Designing a nanobody against a DUF6504 domain-containing protein

The target is a DUF6504 domain-containing protein from Actinomycetota bacterium: MRSQSNLTVITNNAGVPTEFKLGTKNFQVIKILEFWRARTNWWRTGITTERKIWRVAAKSAQQEIVIEICYDSELAQWQLIRKLAQ

The starting nanobody binder, numbered sequentially along its chain, is: QVQLQESGGGLVQAGGSLRLSCAASGRTYSINVTGWFRQAPGKEREFVAAITSRSGRTNYADSVKGRFTISRDNAKNTVYLQMNSLKPEDTAVYYCAAFTADPLFRQFEYWGQGTQVTVSS

Folding the sequences together gives this model.
Amino acid sequence: MRSQSNLTVITNNAGVPTEFKLGTKNFQVIKILEFWRARTNWWRTGITTERKIWRVAAKSAQQEIVIEICYDSELAQWQLIRKLAQ
Amino acid sequence: QVQLQESGGGLVQAGGSLRLSCAASGRTYSINVTGWFRQAPGKEREFVAAITSRSGRTNYADSVKGRFTISRDNAKNTVYLQMNSLKPEDTAVYYCAAFTADPLFRQFEYWGQGTQVTVSS
């Protein structure tokens, strides 16, 4: 598995994404559409891992997008999951 | 999809050592935890050791602590179980398992076919 590029994300005090940079553009999160946790089974191994996935509507000066971004707790990094179709 | 292939099993005398390998292929980036489990005849499959793919956190069953070491080589997509001071009660089929987490709330377990470890007295 290759190391992944960091996605720059700014969060509020509760860890909710409020802004992010995609390419050269800065986006403001305007709505949280969905949030979920992807967790591994801890009862099998005694270890839990977690990724927090956010589907958000966001805008820049030029466009609005819907995007899924992920906070990976093992890497302590934000990652792009996918940009959703318009 | 993840495919797992164990290797390194065999016959060893009590007090000896053996290293098992678990090579992963397919969507290996999705693996969050890799573990070893074992099953002796007539017994339930039991947890042995596990390691996280990214941070390297580990956990061990009490019966193997101090004797077994789990490690990883992410460049090779391979997890190892170094087994030292082996005892006849370590005799079992050893299974590698990978635990994935998917952004759509799906979690999957993938299992290898197993490798036999036999410890003679």

All structures and outcomes here are model predictions, with no experimental testing behind them.

Design 1. N59V changes the binder's Asn59 in CDR2, which hydrogen-bonds to the backbone of target Thr45 and rests against Ile47. With N59V in place, predicted binding is weaker than for the current lead, the starting nanobody. The variant has no reliable pose. Valine's side chain cannot form hydrogen bonds, which probably explains the loss.

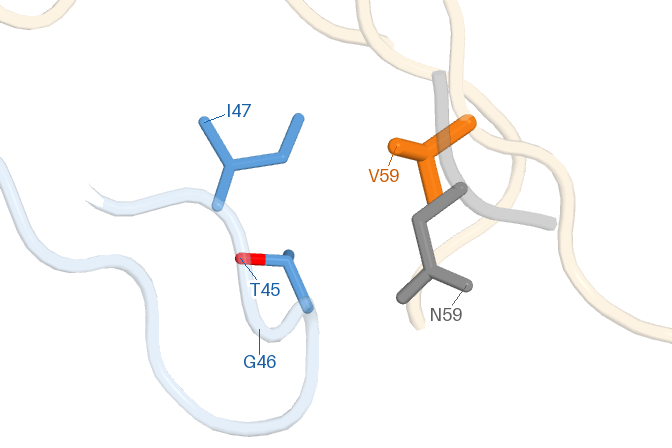
N59V is shown near target Thr45, Gly46 and Ile47, with the old side chain gray, the new one orange and target residues blue. In every panel, a dashed line is a polar contact in that particular model; the text counts only contacts that most of the models share.

Design 2. G56R+A101L changes Gly56 in CDR2, which has no steady target contact, and Ala101 in CDR3, which grazes target Arg51. Against the target, this variant is predicted to perform worse than the current lead. Its placement is uncertain, and the contacts do not explain the decline.

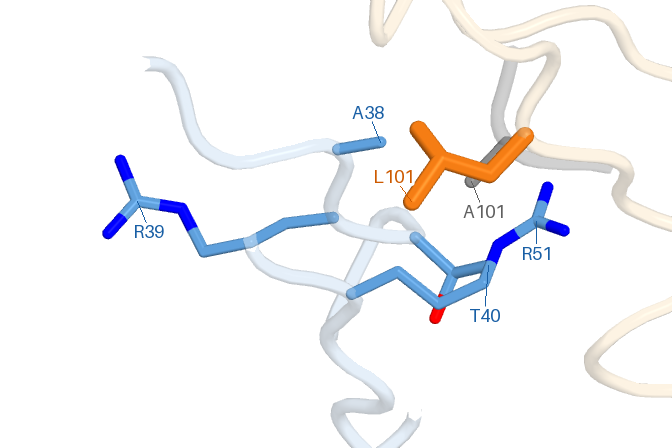
A101L, laid onto the earlier pose, is shown with target Ala38, Arg39, Thr40 and Arg51.

Design 3. N32D+R54L+F105L spans all three CDRs. Binder Asn32 brushes target Thr40, Thr49 and Arg51, and Phe105 brushes Trp36. Binder Arg54 forms a salt bridge with target Asp72 and lies against Leu75, close to the like-charged Arg51. The mutations yield a binder expected to grip less firmly than the current lead. No dependable pose emerges. Leucine cannot keep the salt bridge, though the other mutations may also contribute.

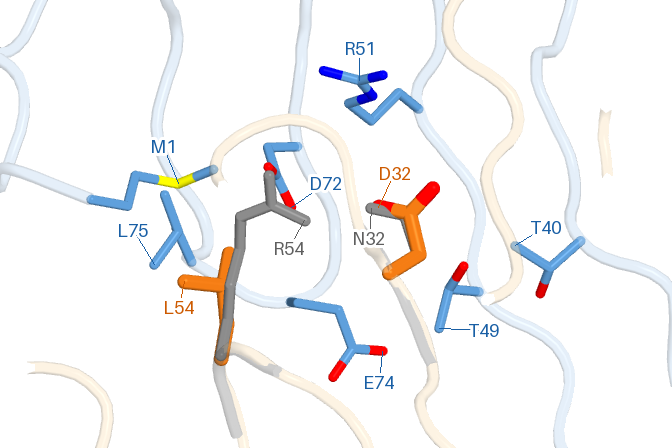
R54L and N32D, laid onto the earlier pose, are shown with target Thr49, Arg51, Asp72 and Leu75.

Design 4. T28I+N32D+P103E changes Thr28 in CDR1, which makes no lasting contact, the lightly engaged Asn32, and Pro103 in CDR3, which skims target Ile81 and Arg82. After these mutations, the modelled binder holds on more loosely than the current lead does. The pose is unresolved. Added negative charge or a less rigid CDR3 could be responsible.

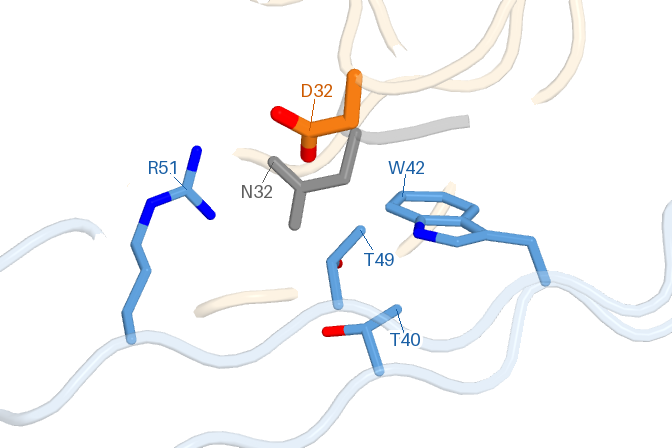
N32D is shown with target Thr40, Trp42, Thr49 and Arg51.

Design 5. A50M lengthens Ala50 in CDR2, whose methyl group sits against target Thr45. A50M is predicted to make the binder a looser one than the current lead. The variant cannot be placed with confidence. Since this mutation stands alone, it suggests that there is little spare room beside Thr45.

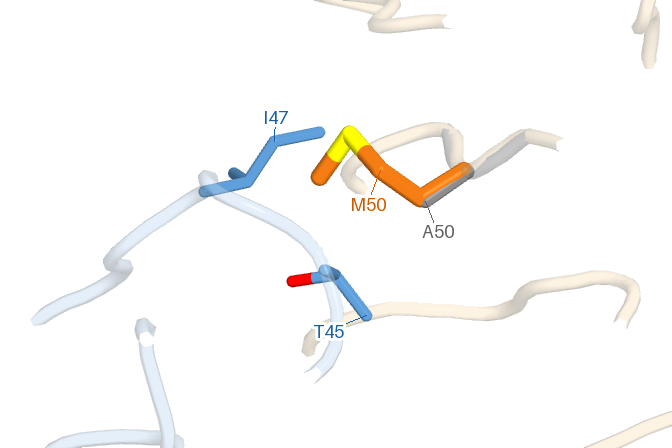
A50M, laid onto the earlier pose, is shown with target Thr45 and Ile47.

Design 6. N32F+A50Y puts aromatic rings at binder Asn32, near target Thr40, Thr49 and Arg51, and at Ala50, against target Thr45. Relative to the current lead, the pair seems to disfavor complex formation in the model. No clear pose results. Crowding at position 50 would agree with design 5, although Phe32 may share the blame.

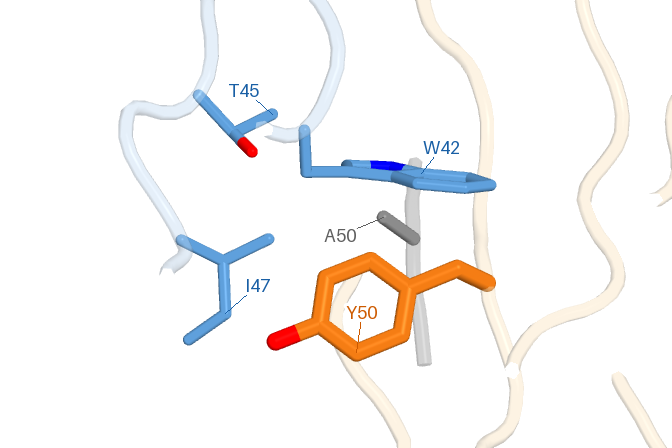
A50Y is shown with target Trp42, Thr45 and Ile47.

Design 7. V33Y+R54F+F105S replaces Val33 in CDR1, which contacts target Thr45, along with Arg54, the partner of target Asp72, and Phe105, which grazes target Trp36. With these in place, computed binding is weaker than for the current lead. The binding geometry is uncertain. Extra bulk near Thr45 and loss of the salt bridge are both plausible causes.

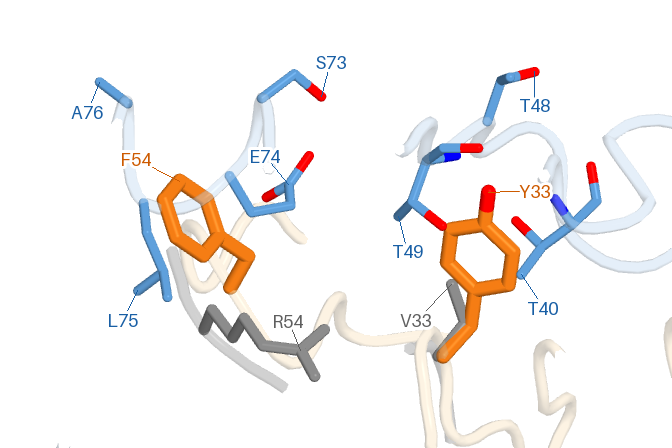
R54F and V33Y, laid onto the earlier pose, are shown with target Thr40, Thr49, Glu74 and Leu75.

Design 8. V33Y+A50M enlarges two binder residues that both meet target Thr45. Against the target, the variant is predicted to perform worse than the current lead. It finds no settled pose. A50M is already unfavorable alone, so this says little about Tyr33 beyond its failure to compensate.

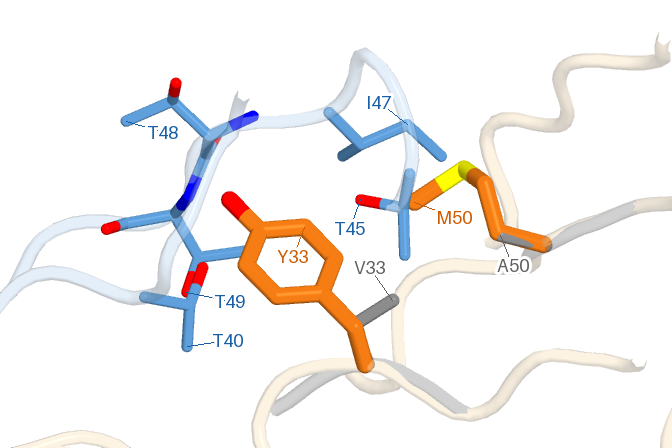
V33Y and A50M, laid onto the earlier pose, are shown with target Thr40, Thr45 and Ile47.

Design 9. S55T adds a methyl group to Ser55 in CDR2, which touches and hydrogen-bonds to target Glu74. It yields a binder predicted to grip far more firmly than the current lead, and is carried forward. The pose shifts. Thr55 keeps serine's contacts, and the backbones of binder residues 54 and 55 now also hydrogen-bond to Glu74. Binder Asn32 gains a hydrogen bond to target Asp72, and Arg54 meets target Ala76. The salt bridges from binder Arg54 to Asp72 and Arg57 to Glu74 disappear. The gain probably reflects this reseating of the loop around Glu74 more than the methyl group's own contact.

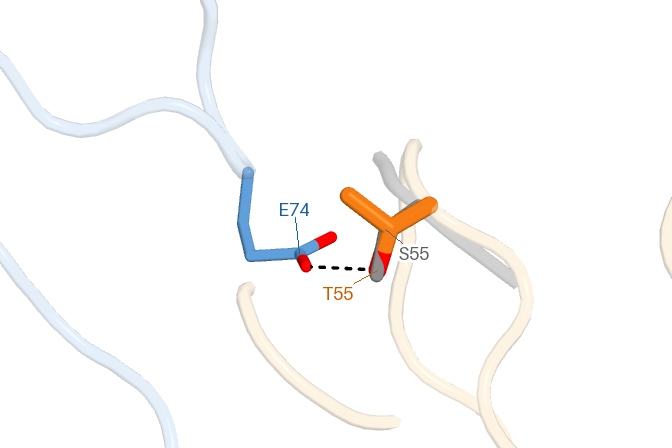
S55T is shown with target Glu74, with the old binder laid onto the new pose.

Design 10. T55D+A101V replaces binder Thr55, bonded to target Glu74, and Ala101, which now touches target Trp42 and bonds through its backbone to Arg51. After these mutations, the binder is expected to hold on far more loosely than the current lead does. No trustworthy pose remains. Aspartate likely repels Glu74, though valine's part is not isolated.

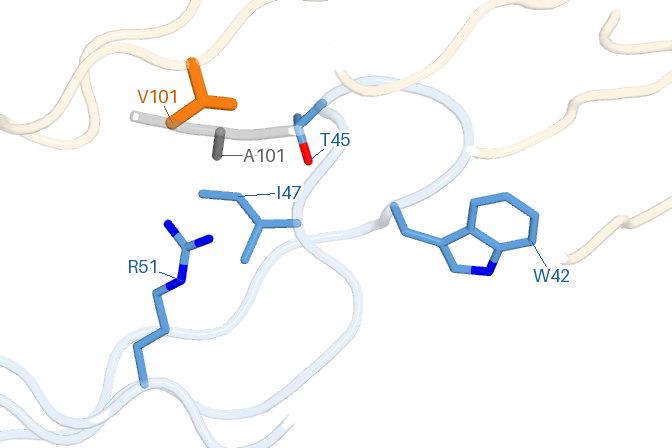
A101V is shown with target Trp42, Thr45, Ile47 and Arg51.

Design 11. T52K+E109W changes Thr52 in CDR2, which contacts target Ile47 and hydrogen-bonds to Glu74, and Glu109 in CDR3, which forms a salt bridge with target Arg44. The pair likely makes the binder far looser than the current lead, by prediction. Its position on the target is undetermined. Tryptophan forfeits the salt bridge, and lysine, despite complementing Glu74's charge, may be too long for threonine's place.

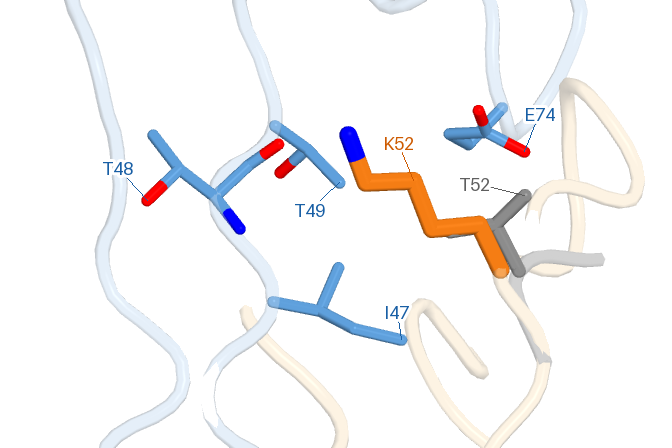
T52K, laid onto the earlier pose, is shown with target Ile47, Thr48, Thr49 and Glu74.

Design 12. N59G+D102L changes binder Asn59, bonded to the backbone of target Thr45, and Asp102 in CDR3, whose backbone bonds to target Arg51. Relative to the current lead, the pair seems to strongly disfavor the modelled complex. Both bonds give way to glancing contacts. Binder Phe47 gains contact with target Arg44, but Val33 loses Thr45, and Phe99 loses both Arg44 and Thr45. Together with design 1, this suggests that Asn59 helps anchor that patch, although Leu102 may also matter.

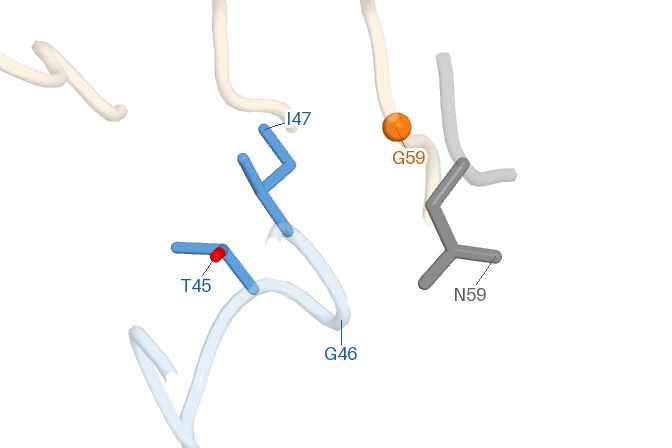
N59G is shown with target Thr45, Gly46 and Ile47.

Design 13. N32H+D102T changes binder Asn32, which lies against target Trp42 and hydrogen-bonds to Asp72, and Asp102, with its backbone bond to target Arg51. With both in place, predicted binding is stronger than for the current lead, and this design takes over. His32 retains asparagine's contacts and also reaches target Leu75, while Thr102 keeps the backbone bond. Histidine's ring plausibly adds packing without sacrificing hydrogen bonding, but neither mutation is tested alone.

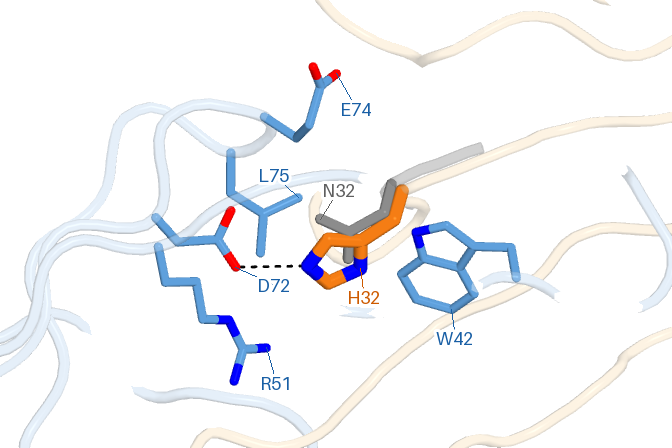
N32H is shown with target Trp42, Asp72, Glu74 and Leu75.

Design 14. T55S+A101L+F105G restores serine beside target Glu74 and changes two CDR3 residues: Ala101, against target Trp42, and Phe105, now against target Ala38, Arg51 and Ile53. The variant is predicted to perform better than the current lead and replaces it. Ser55 keeps its side-chain and backbone bonds to Glu74, so threonine is not essential here. Leu101 spreads across target Thr40, Trp42 and Arg51, while Gly105 only brushes Arg51. Binder Gln107 gains contact with Thr40, and Thr102 loses its bond to Arg51. Leucine may fill this surface better, but its presence in design 2 suggests that any benefit depends on the pose or accompanying mutations.

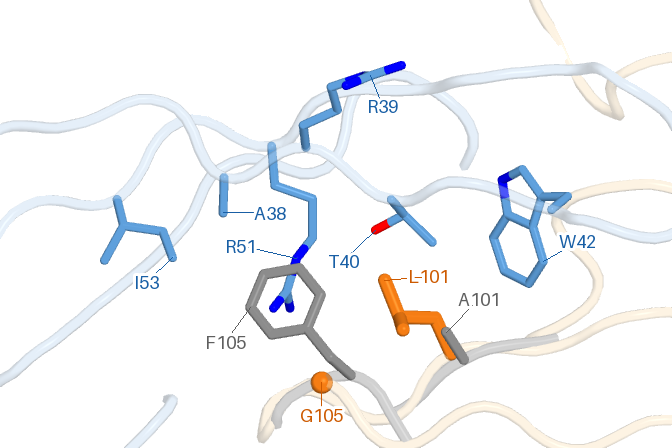
A101L and F105G are shown with target Ala38, Thr40, Trp42, Arg51 and Ile53.

Design 15. H32R+Q107E+E109D changes binder His32, bonded to target Asp72, and Glu109, paired with target Arg44. It also changes Gln107, which contacts target Thr40 and Trp42 and bonds to the Asn41 backbone. This yields a binder expected to grip less firmly than the current lead. Binder Arg32 and Arg57 gain salt bridges to target Asp72 and Glu74, respectively. However, Glu107 loses the Asn41 bond and the shorter Asp109 scarcely reaches Arg44. Binder Leu101 and Pro103 also part from target Thr40 and Gln79. The new charge pairs apparently cannot offset these CDR3 losses.

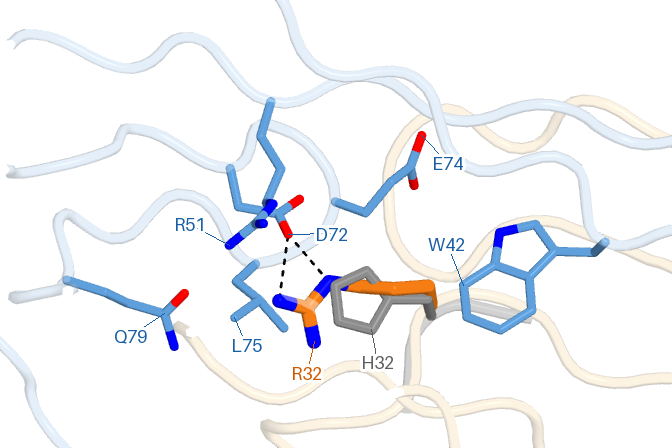
H32R is shown with target Trp42, Asp72, Glu74 and Leu75.

Design 16. S30Y+P103W+Q107L changes Ser30 in CDR1, which skims target Leu75; Pro103, which touches target Gln79 and bonds through its backbone to Arg51; and Gln107, bonded to target Asn41. After these mutations, the modelled binder holds on far more loosely than the current lead does. Tyr30 makes only light contacts. Trp103 and Leu107 keep the old packing but lose the hydrogen bonds. Binder Tyr29 moves from target Gln4 to Gln77, while Leu101 and Leu104 lose target Thr40 and Ile81. Added hydrophobic surface seems a poor substitute for a well-seated CDR3.

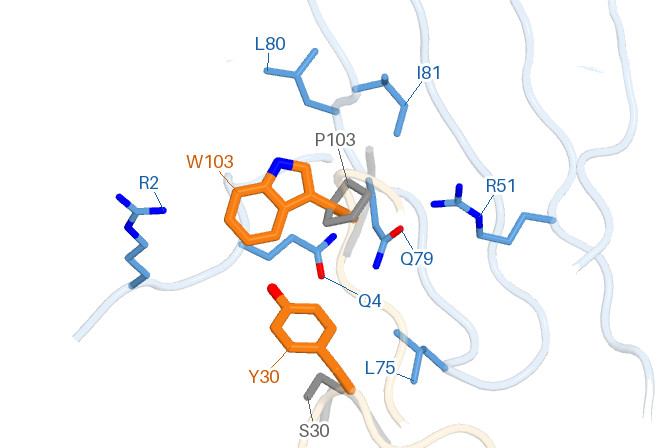
P103W and S30Y are shown with target Gln4, Arg51, Leu75 and Gln79.

Design 17. A50F+L104V enlarges binder Ala50, against target Thr45, and shortens Leu104 in CDR3, against target Ile81. The pair is predicted to make the binder far looser than the current lead. No credible pose is found. Crowding would fit every substitution tried at position 50, though valine may also fall short of Ile81.

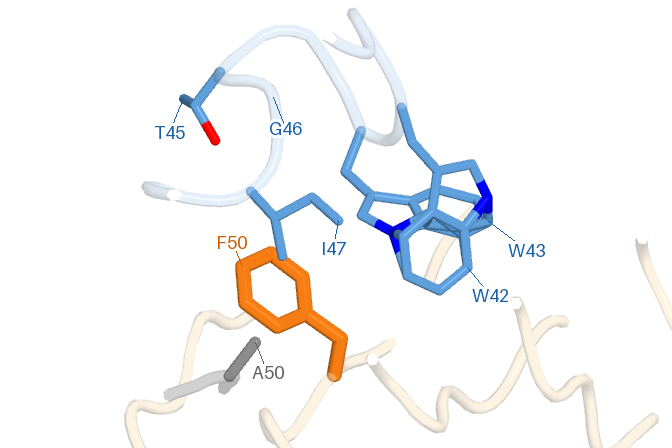
A50F is shown with target Trp42, Thr45, Gly46 and Ile47.

Design 18. Y29A trims Tyr29 in CDR1, which lies against target Ser3 and Gln4 and hydrogen-bonds to Gln4. Relative to the current lead, it seems to leave predicted complex formation about unchanged, and the lead stays. Ala29 only grazes target Leu75 and Gln77. The tyrosine's contacts with the target's N-terminal loop probably contribute little.

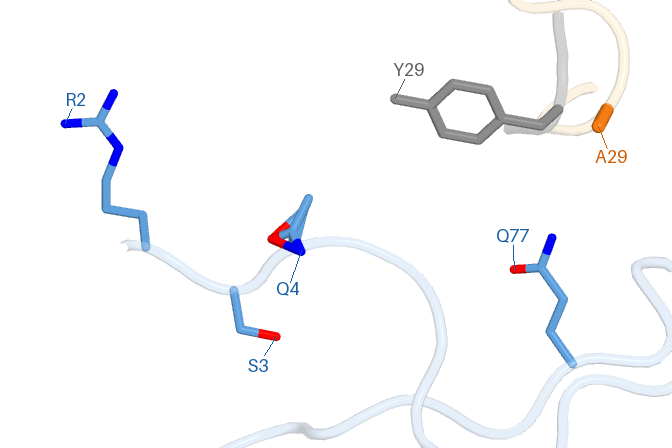
Y29A is shown with target Arg2, Ser3, Gln4 and Gln77.

Design 19. F99D replaces Phe99 in CDR3, which nestles against target Trp42, Arg44 and Thr45. With F99D in place, predicted binding is far weaker than for the current lead. The variant has no reliable pose. Although aspartate could in principle pair with Arg44, this site appears to need the ring's broad nonpolar surface.

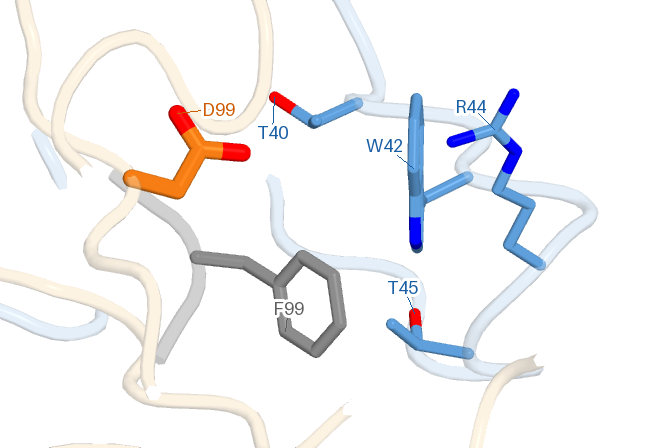
F99D is shown with target Thr40, Trp42, Arg44 and Thr45.

The best overall is design 14, which carries N32H+A101L+D102T+F105G, with position 55 back to serine. It has a confidently modelled interface and is predicted to bind far better than the starting nanobody.

Its sequence is: QVQLQESGGGLVQAGGSLRLSCAASGRTYSIHVTGWFRQAPGKEREFVAAITSRSGRTNYADSVKGRFTISRDNAKNTVYLQMNSLKPEDTAVYYCAAFTLTPLGRQFEYWGQGTQVTVSS

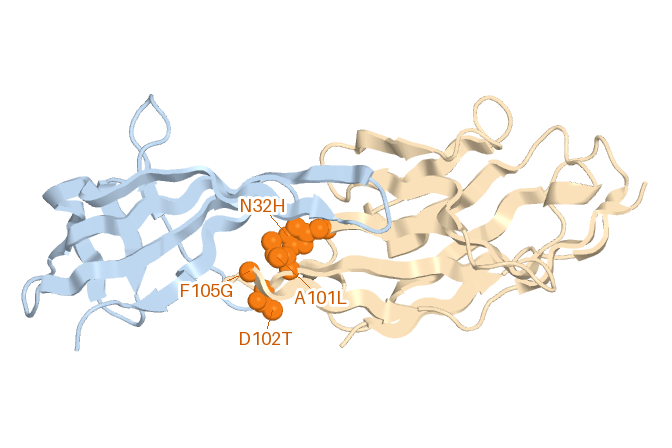
The final complex is shown with the target pale blue, the binder pale orange and the side chains that differ from the start as orange spheres.

The predictions favor a binder that closely covers target Trp42, Arg44, Thr45 and Ile47. On the binder, that means aromatic Phe99, compact residues at 33 and 50, and Asn59 to bond to the Thr45 backbone. Around target Glu74, they favor Thr52 and a small hydroxyl side chain at 55, supported by CDR2 backbone hydrogen bonds.

Evidence from combined mutations is less direct. It supports His32 beside target Asp72 and Leu75, and Leu101 over target Trp42 in the company of Thr102 and Gly105. It also supports keeping Pro103 by target Arg51, Leu104 on Ile81, Gln107 for the Asn41 backbone and Glu109 to reach Arg44. Binder Tyr29 appears dispensable.

The predictions argue against bulk at position 50, aspartate at 99 and probably 55, and giving up established hydrogen bonds for extra hydrophobic surface or new salt bridges.